Client: A methionine sits on a strand of my target, the putative Se/S carrier protein-like domain-containing protein from Bacteroidota, and my nanobody is modelled against it.

The target sequence is: MSTYIFTFESIHHVLKAEKILLSHSISFEIIPTPQDLSTNCGMVIRFSEVDTGQIKKILKEAGLNFEVFKRQQ

The starting nanobody is: QVQLVESGGGVVQAGGSLRLSCAASGSIFKIFMMAWYRQAPGNVRRLVAAIETATGKPNYEDSVRGRFTISRDNAENTVSLQMNSLKPEDTAIYYCNVYSRNRVTGRYESSWGQGTQVTVSS

Modelled complex:
């Protein structure tokens, strides 16, 4: 089982991404940034068992910058 | 369940100040982010300010930057919004929003208050 963590530049951008994901009925979870990731933002978005290609496209079209980290269970 | 109680709304003249407060209670293990949103009549709910609990780092919507200050009391699970130099366009229902980990279920969740009216008269 794979999970994916999307990191953003700020909390403002995390919240913008949340709105977009909700409008597309995409399941996600907003969680505290894992300690092994070094970011200036304390929250990230986690996805489980998804095709991240669609998510990347949707967020890029909305003008959001992000990085993606894959996690194994 | 997480309960959010907003207070401090009211009517004020342009140029005046108000301080909103929001207290979170219920099945809370830890709060990770607290925010204020507002909704003017006929408009969508929009982010005003957010604060990350771990860093204390605030983030503001551009139209309120320099006028509003978000702050948090870690011991009280309380977030406040100091609103200075109020303008008629700040008139809205202000909603508290909290991202937390539920103490019983362990799940991460977002919770909303019922809102408090802020009216700025000219």

How do they meet?

Consultant: Every structure and effect here is a computer prediction, not a measurement. Numbering runs sequentially along each chain, not by an antibody scheme. That methionine, target Met43, lies against Phe32 and Met33 of the binder's CDR1 loop. CDR2 meets target Ile11 and Gly42, while CDR3 reaches target Leu15, Glu18 and the strand from Ile30 to Pro32.

Client: Does binding rise with leucine in place of the binder's Met33, serine in place of Glu52 and methionine in place of Tyr108?

Consultant: No, it is predicted to fall. Originally, Met33 covers target Ile11 and Met43, Glu52 hydrogen-bonds to the target's Gly42 backbone, and Tyr108 rests on target Ile31 and Pro32. The candidate has no reliable placement, so the loss cannot be traced to one swap. The start remains the running best.

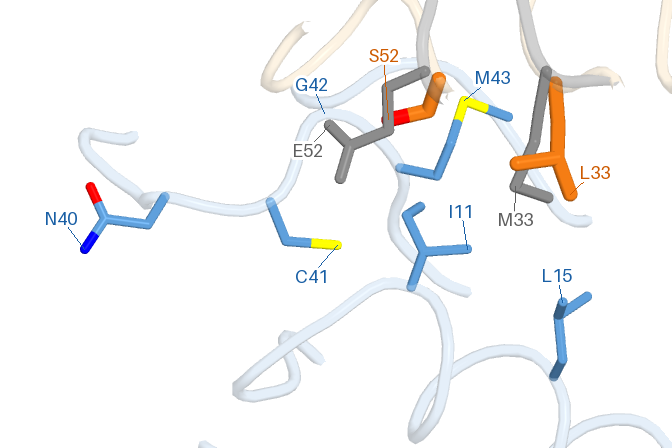
Leucine at 33 and serine at 52 are overlaid on the earlier pose near target Ile11, Gly42 and Met43, with old side chains gray, new ones orange and target residues blue. Dashes in these pictures mark polar contacts in a single prediction; the text counts only contacts that most of the models share.

Client: What happens with isoleucine in place of Ala50 and leucine in place of Tyr99?

Consultant: Predicted binding deteriorates sharply, with no trustworthy pose. Tyr99 lies against target Leu15 and Ile30 and hydrogen-bonds to target Glu18, which a leucine side chain cannot do. Ala50 only grazes target Ile11, and isoleucine may crowd that spot.

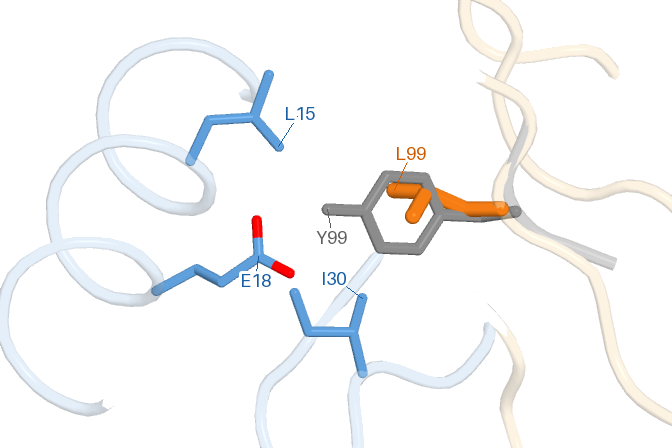
Leucine at 99 is overlaid on the earlier pose beside target Leu15, Glu18 and Ile30.

Client: I need something at least as good as the running best. Does arginine in place of Lys57, with histidine in place of Tyr108, clear that bar?

Consultant: Yes, it roughly matches it in the prediction, though neither swap is carried forward. His108 trades packing on the target strand for a hydrogen bond to target Asn40. Arg57 brushes target His12 where lysine brushes Asn40. New packing elsewhere, on target Ile30 and Pro32, may offset what is lost.

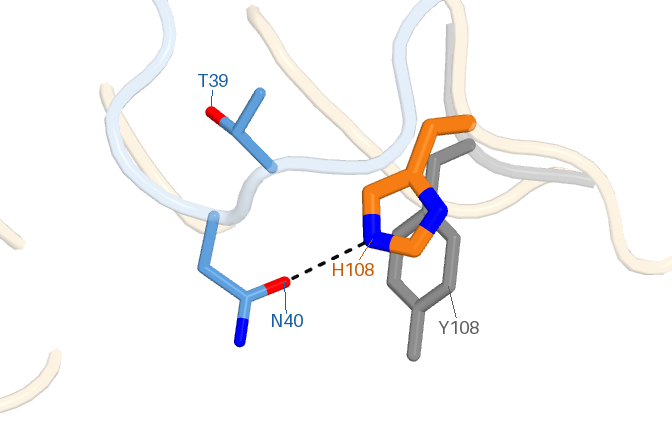
Histidine at 108 appears near target Thr39 and Asn40, with the old binder overlaid on the new pose.

Client: In which direction do arginine in place of Glu52, alanine in place of Lys57 and glycine in place of Tyr108 push binding?

Consultant: Steeply downward, as modelled, and the placement is uncertain. Arginine brings a longer, oppositely charged side chain beside target Ile11, and glycine removes the ring that covers target Ile31 and Pro32. Either could matter, while Lys57 has little contact to lose.

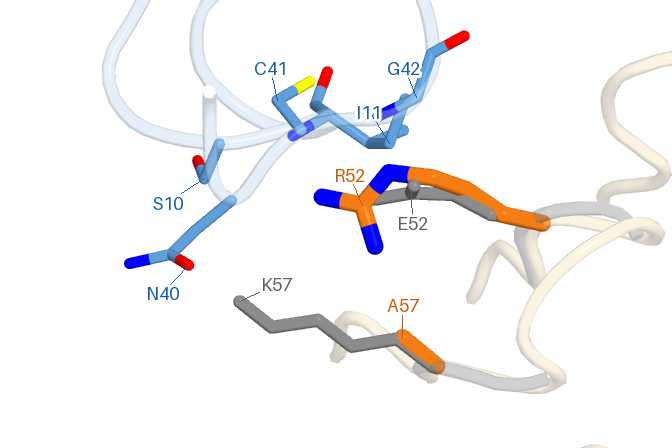
Arginine at 52 and alanine at 57 are superimposed on the earlier pose near target Ile11, Asn40 and Gly42.

Client: Does isoleucine in place of Met33, with serine in place of Asn102, tend to improve or spoil binding?

Consultant: It is predicted to improve it greatly, and this candidate becomes the running best. Ile33 touches the same target residues as methionine, Ile11 and Met43, but the pose shifts. Position 102 makes no lasting contact either way. A stiffer, branched side chain may seat better on this hydrophobic patch, although neither swap is tested alone.

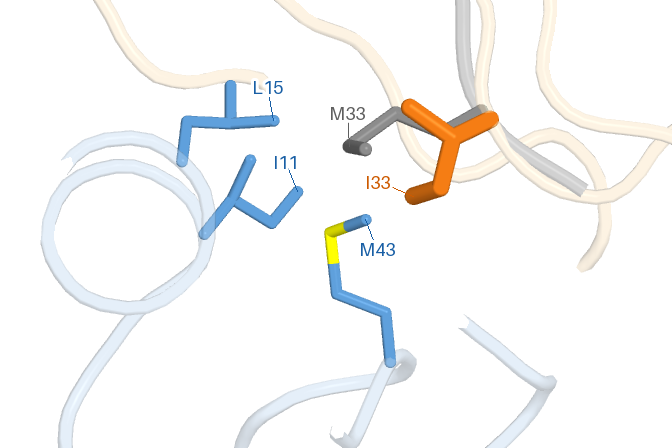
Isoleucine at 33 is shown with target Ile11, Leu15 and Met43.

Client: From there, does binding rise with leucine in place of Phe32, leucine in place of Asn59 and histidine in place of Tyr108?

Consultant: No, computed binding falls a long way, and the nanobody sits differently. Phe32 and Tyr108 both cover target Ile31 and Pro32, whereas their replacements turn to target Asn40. Leu59 gains packing on target Ile11, His12 and Leu15, apparently too little to repay leaving the strand.

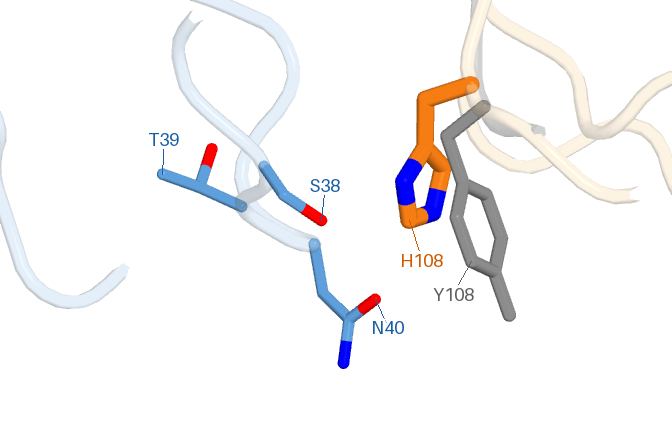
Histidine at 108 appears by target Ser38, Thr39 and Asn40, with the old binder overlaid on the new pose.

Client: What happens with valine in place of Glu52, tyrosine in place of Ala54 and histidine in place of Tyr99?

Consultant: Predicted binding improves, and all three join the running best. Val52 gives up the hydrogen bond to the target's Gly42 backbone but touches target Met43 as well as Ile11. Tyr54 now supplies a bond to that backbone, where alanine has no steady contact. His99 keeps the bond to target Glu18 with less packing. The gain may come from dividing the work between a nonpolar residue on the patch and a polar group at its edge.

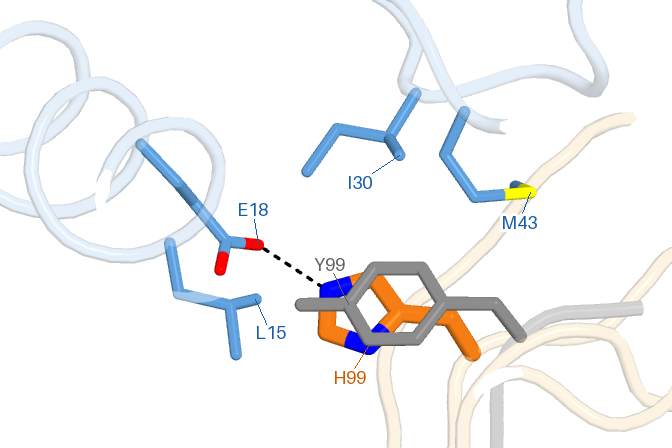
Histidine at 99 is shown with target Leu15, Glu18, Ile30 and Met43.

Client: Does a candidate with leucine in place of Ile33, isoleucine in place of Val52 and alanine in place of Tyr54 clear that new bar?

Consultant: No, it is predicted to fall far short. Leu33 keeps target Ile11 but loses Leu15 and Met43, Ile52 moves from target Ile11 toward Cys41, and Ala54 loses the bond to target Gly42. Leucine and isoleucine are the same size, so shape may matter at 33, though the lost bond could count as much.

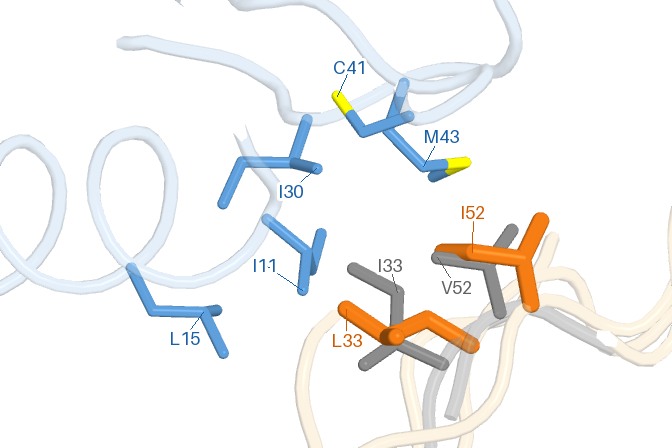
Leucine at 33 and isoleucine at 52 appear among target Ile11, Leu15, Cys41 and Met43.

Client: Which way do asparagine in place of Ile33 and glycine in place of Lys57 push binding?

Consultant: Far downward in the prediction, with no dependable pose. Asparagine would put a polar amide against target Ile11, Leu15 and Met43, whose side chains offer it little hydrogen bonding. Lys57 only skims target Asn40, but glycine might loosen CDR2.

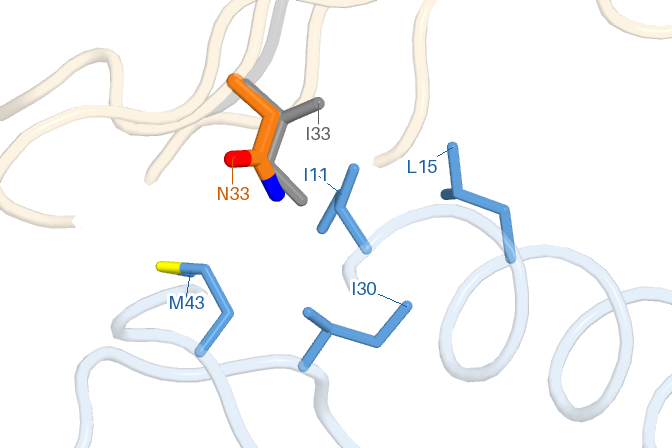
Asparagine at 33 is overlaid on the earlier pose near target Ile11, Leu15 and Met43.

Client: Do aspartate in place of Phe32, aspartate in place of Tyr54 and leucine in place of Tyr108 improve or spoil binding?

Consultant: They are expected to spoil it badly, and the new contacts are uncertain. The lost rings cover target Ile31, Pro32, Gly42 and Met43 between them. Short, charged aspartates probably cover that surface poorly and are costly to bury.

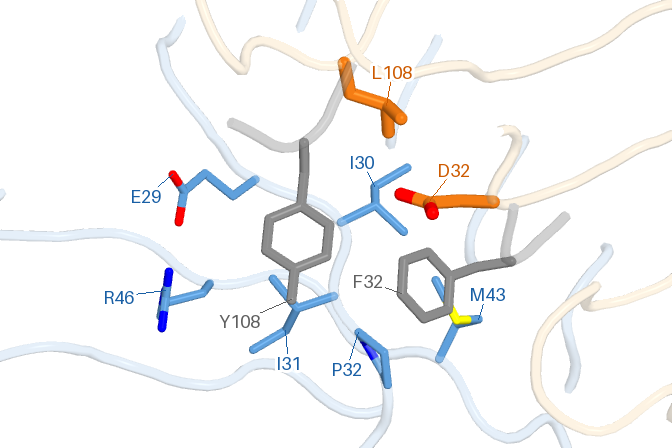
Leucine at 108 and aspartate at 32 are shown with target Ile31, Pro32 and Met43.

Client: Does binding rise with isoleucine in place of Ala50 and tryptophan in place of Val52?

Consultant: No, modelled binding drops heavily, and no convincing placement emerges. Valine already fits against target Ile11 and Met43, with Ala50 just reaching target Ile11 and Leu15. Enlarging both plausibly overfills the space.

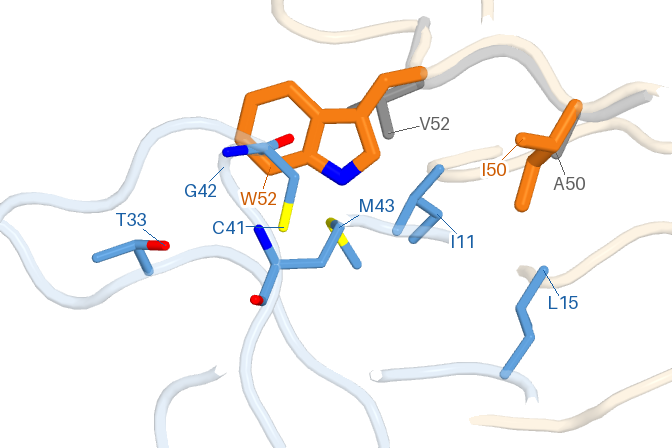
Tryptophan at 52 and isoleucine at 50 are superimposed on the earlier pose by target Ile11, Leu15 and Met43.

Client: What happens with aspartate in place of Phe32 and asparagine in place of both Arg107 and Tyr108?

Consultant: Binding is predicted to deteriorate severely, leaving the pose unresolved. Phe32 and Tyr108 both press on target Pro32, and small polar replacements likely abandon that nonpolar ring. Arg107 has only a glancing contact with target Glu29 to lose.

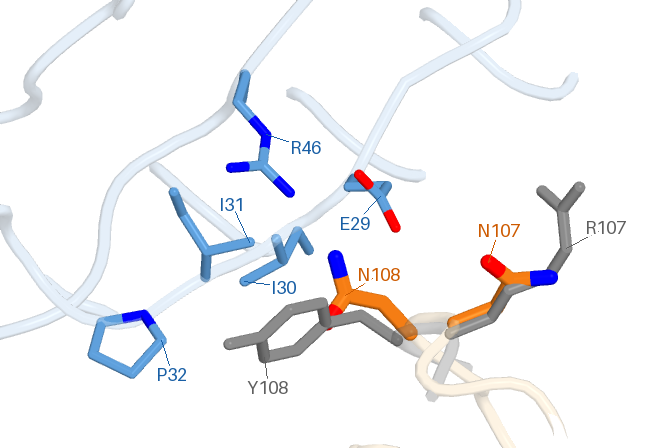
Asparagines at 107 and 108 are overlaid on the earlier pose beside target Glu29, Ile31 and Pro32.

Client: Is threonine in place of Val52, with glycine in place of Arg107, at least as good as the running best?

Consultant: No, its computed binding falls far short, with no reliable pose. Threonine resembles valine in shape but brings a hydroxyl toward target Ile11 and Met43. Glycine removes a positive charge near target Glu29 and may slacken CDR3. The two effects cannot be separated.

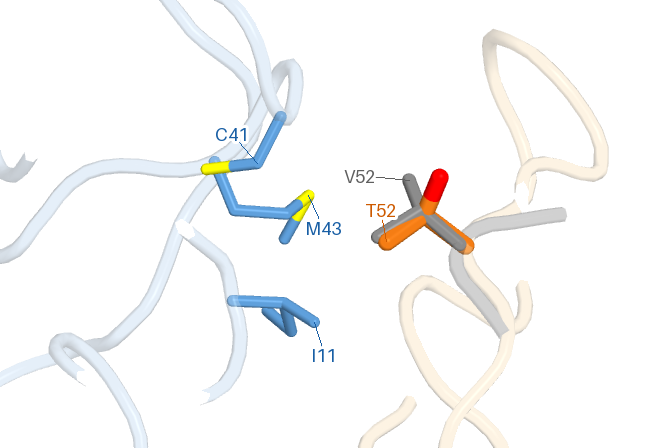
Threonine at 52 is overlaid on the earlier pose near target Ile11, Cys41 and Met43.

Client: In which direction do leucine in place of Thr55 and isoleucine in place of Tyr108 push binding?

Consultant: Upward, by prediction, and both enter the running best. Leu55 settles against target Cys41, which threonine scarcely reaches. Ile108 keeps target Pro32 but releases Ile31, and His99 leaves target Ile30. Meanwhile Arg107 forms a salt bridge with target Glu29. The added packing and charge pairing may outweigh the losses.

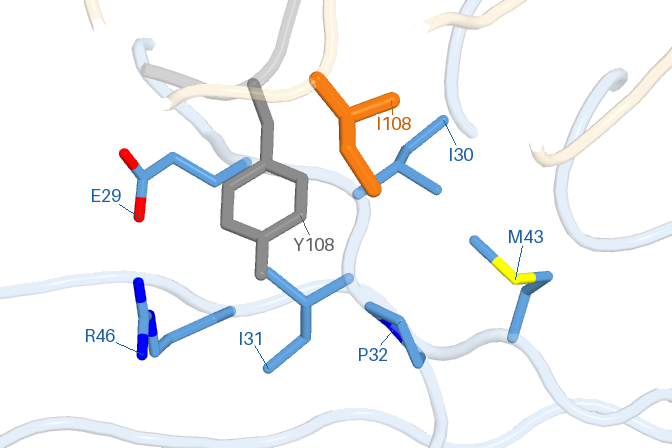
Isoleucine at 108 is shown with target Glu29, Ile31 and Pro32.

Client: Does phenylalanine in place of Ile33, with isoleucine in place of Leu55, improve or spoil binding?

Consultant: It is expected to spoil it greatly, and the nanobody cannot be placed with confidence. A rigid ring may be too bulky where Ile33 nestles among target Ile11, Leu15 and Met43. Isoleucine at 55 might also reach target Cys41 less well.

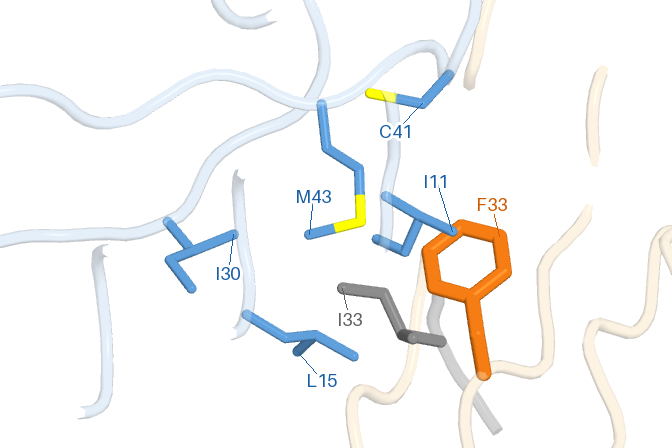
Phenylalanine at 33 appears among target Ile11, Leu15 and Met43.

Client: Does binding rise when phenylalanine in place of Ile33 comes with serine in place of Phe32?

Consultant: No, predicted binding again falls steeply, without a settled pose. Serine removes the ring lying on target Pro32 and Met43. Two large losses sharing Phe33 cast suspicion on it, though neither isolates it.

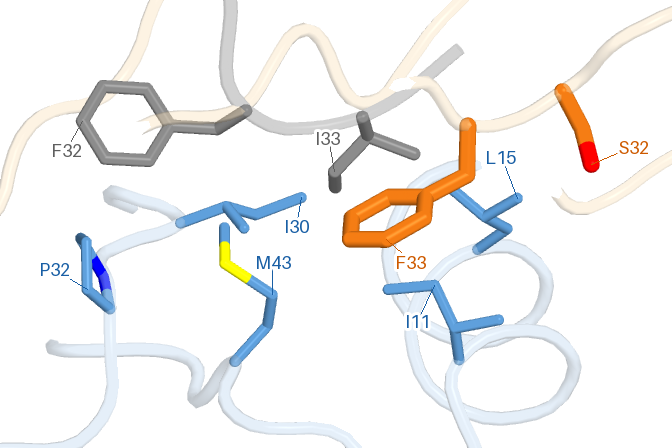
Phenylalanine at 33 and serine at 32 are shown with target Ile11, Pro32 and Met43.

Client: Which design comes out best overall?

Consultant: The one carrying Ile33, Val52, Tyr54, Leu55, His99, Ser102 and Ile108. It is predicted to bind far better than the start, with a confidently modelled interface.

Its sequence is: QVQLVESGGGVVQAGGSLRLSCAASGSIFKIFIMAWYRQAPGNVRRLVAAIVTYLGKPNYEDSVRGRFTISRDNAENTVSLQMNSLKPEDTAIYYCNVHSRSRVTGRIESSWGQGTQVTVSS

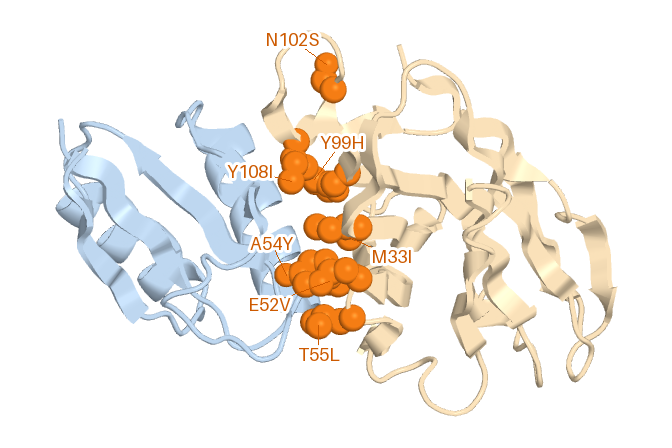
The whole final complex shows the target in pale blue and the binder in pale orange, with side chains that differ from the start as orange spheres.

Client: What does this target want from a binder?

Consultant: The predictions favor closely fitted nonpolar side chains over target Ile11, Leu15, Pro32 and Met43: compact, branched Ile33 and Val52, aromatic Phe32 and a hydrophobic residue at 108. Around them, they favor Tyr54 bonding to the target's Gly42 backbone, Leu55 against target Cys41, a hydrogen-bonding residue at 99 for target Glu18, and Arg107 paired with target Glu29.

They disfavor small polar or charged residues at 32 and 33, extra bulk at 33, 50 and 52, and stripping the cover from target Pro32. Because every candidate combines swaps, each preference for a single position remains an inference.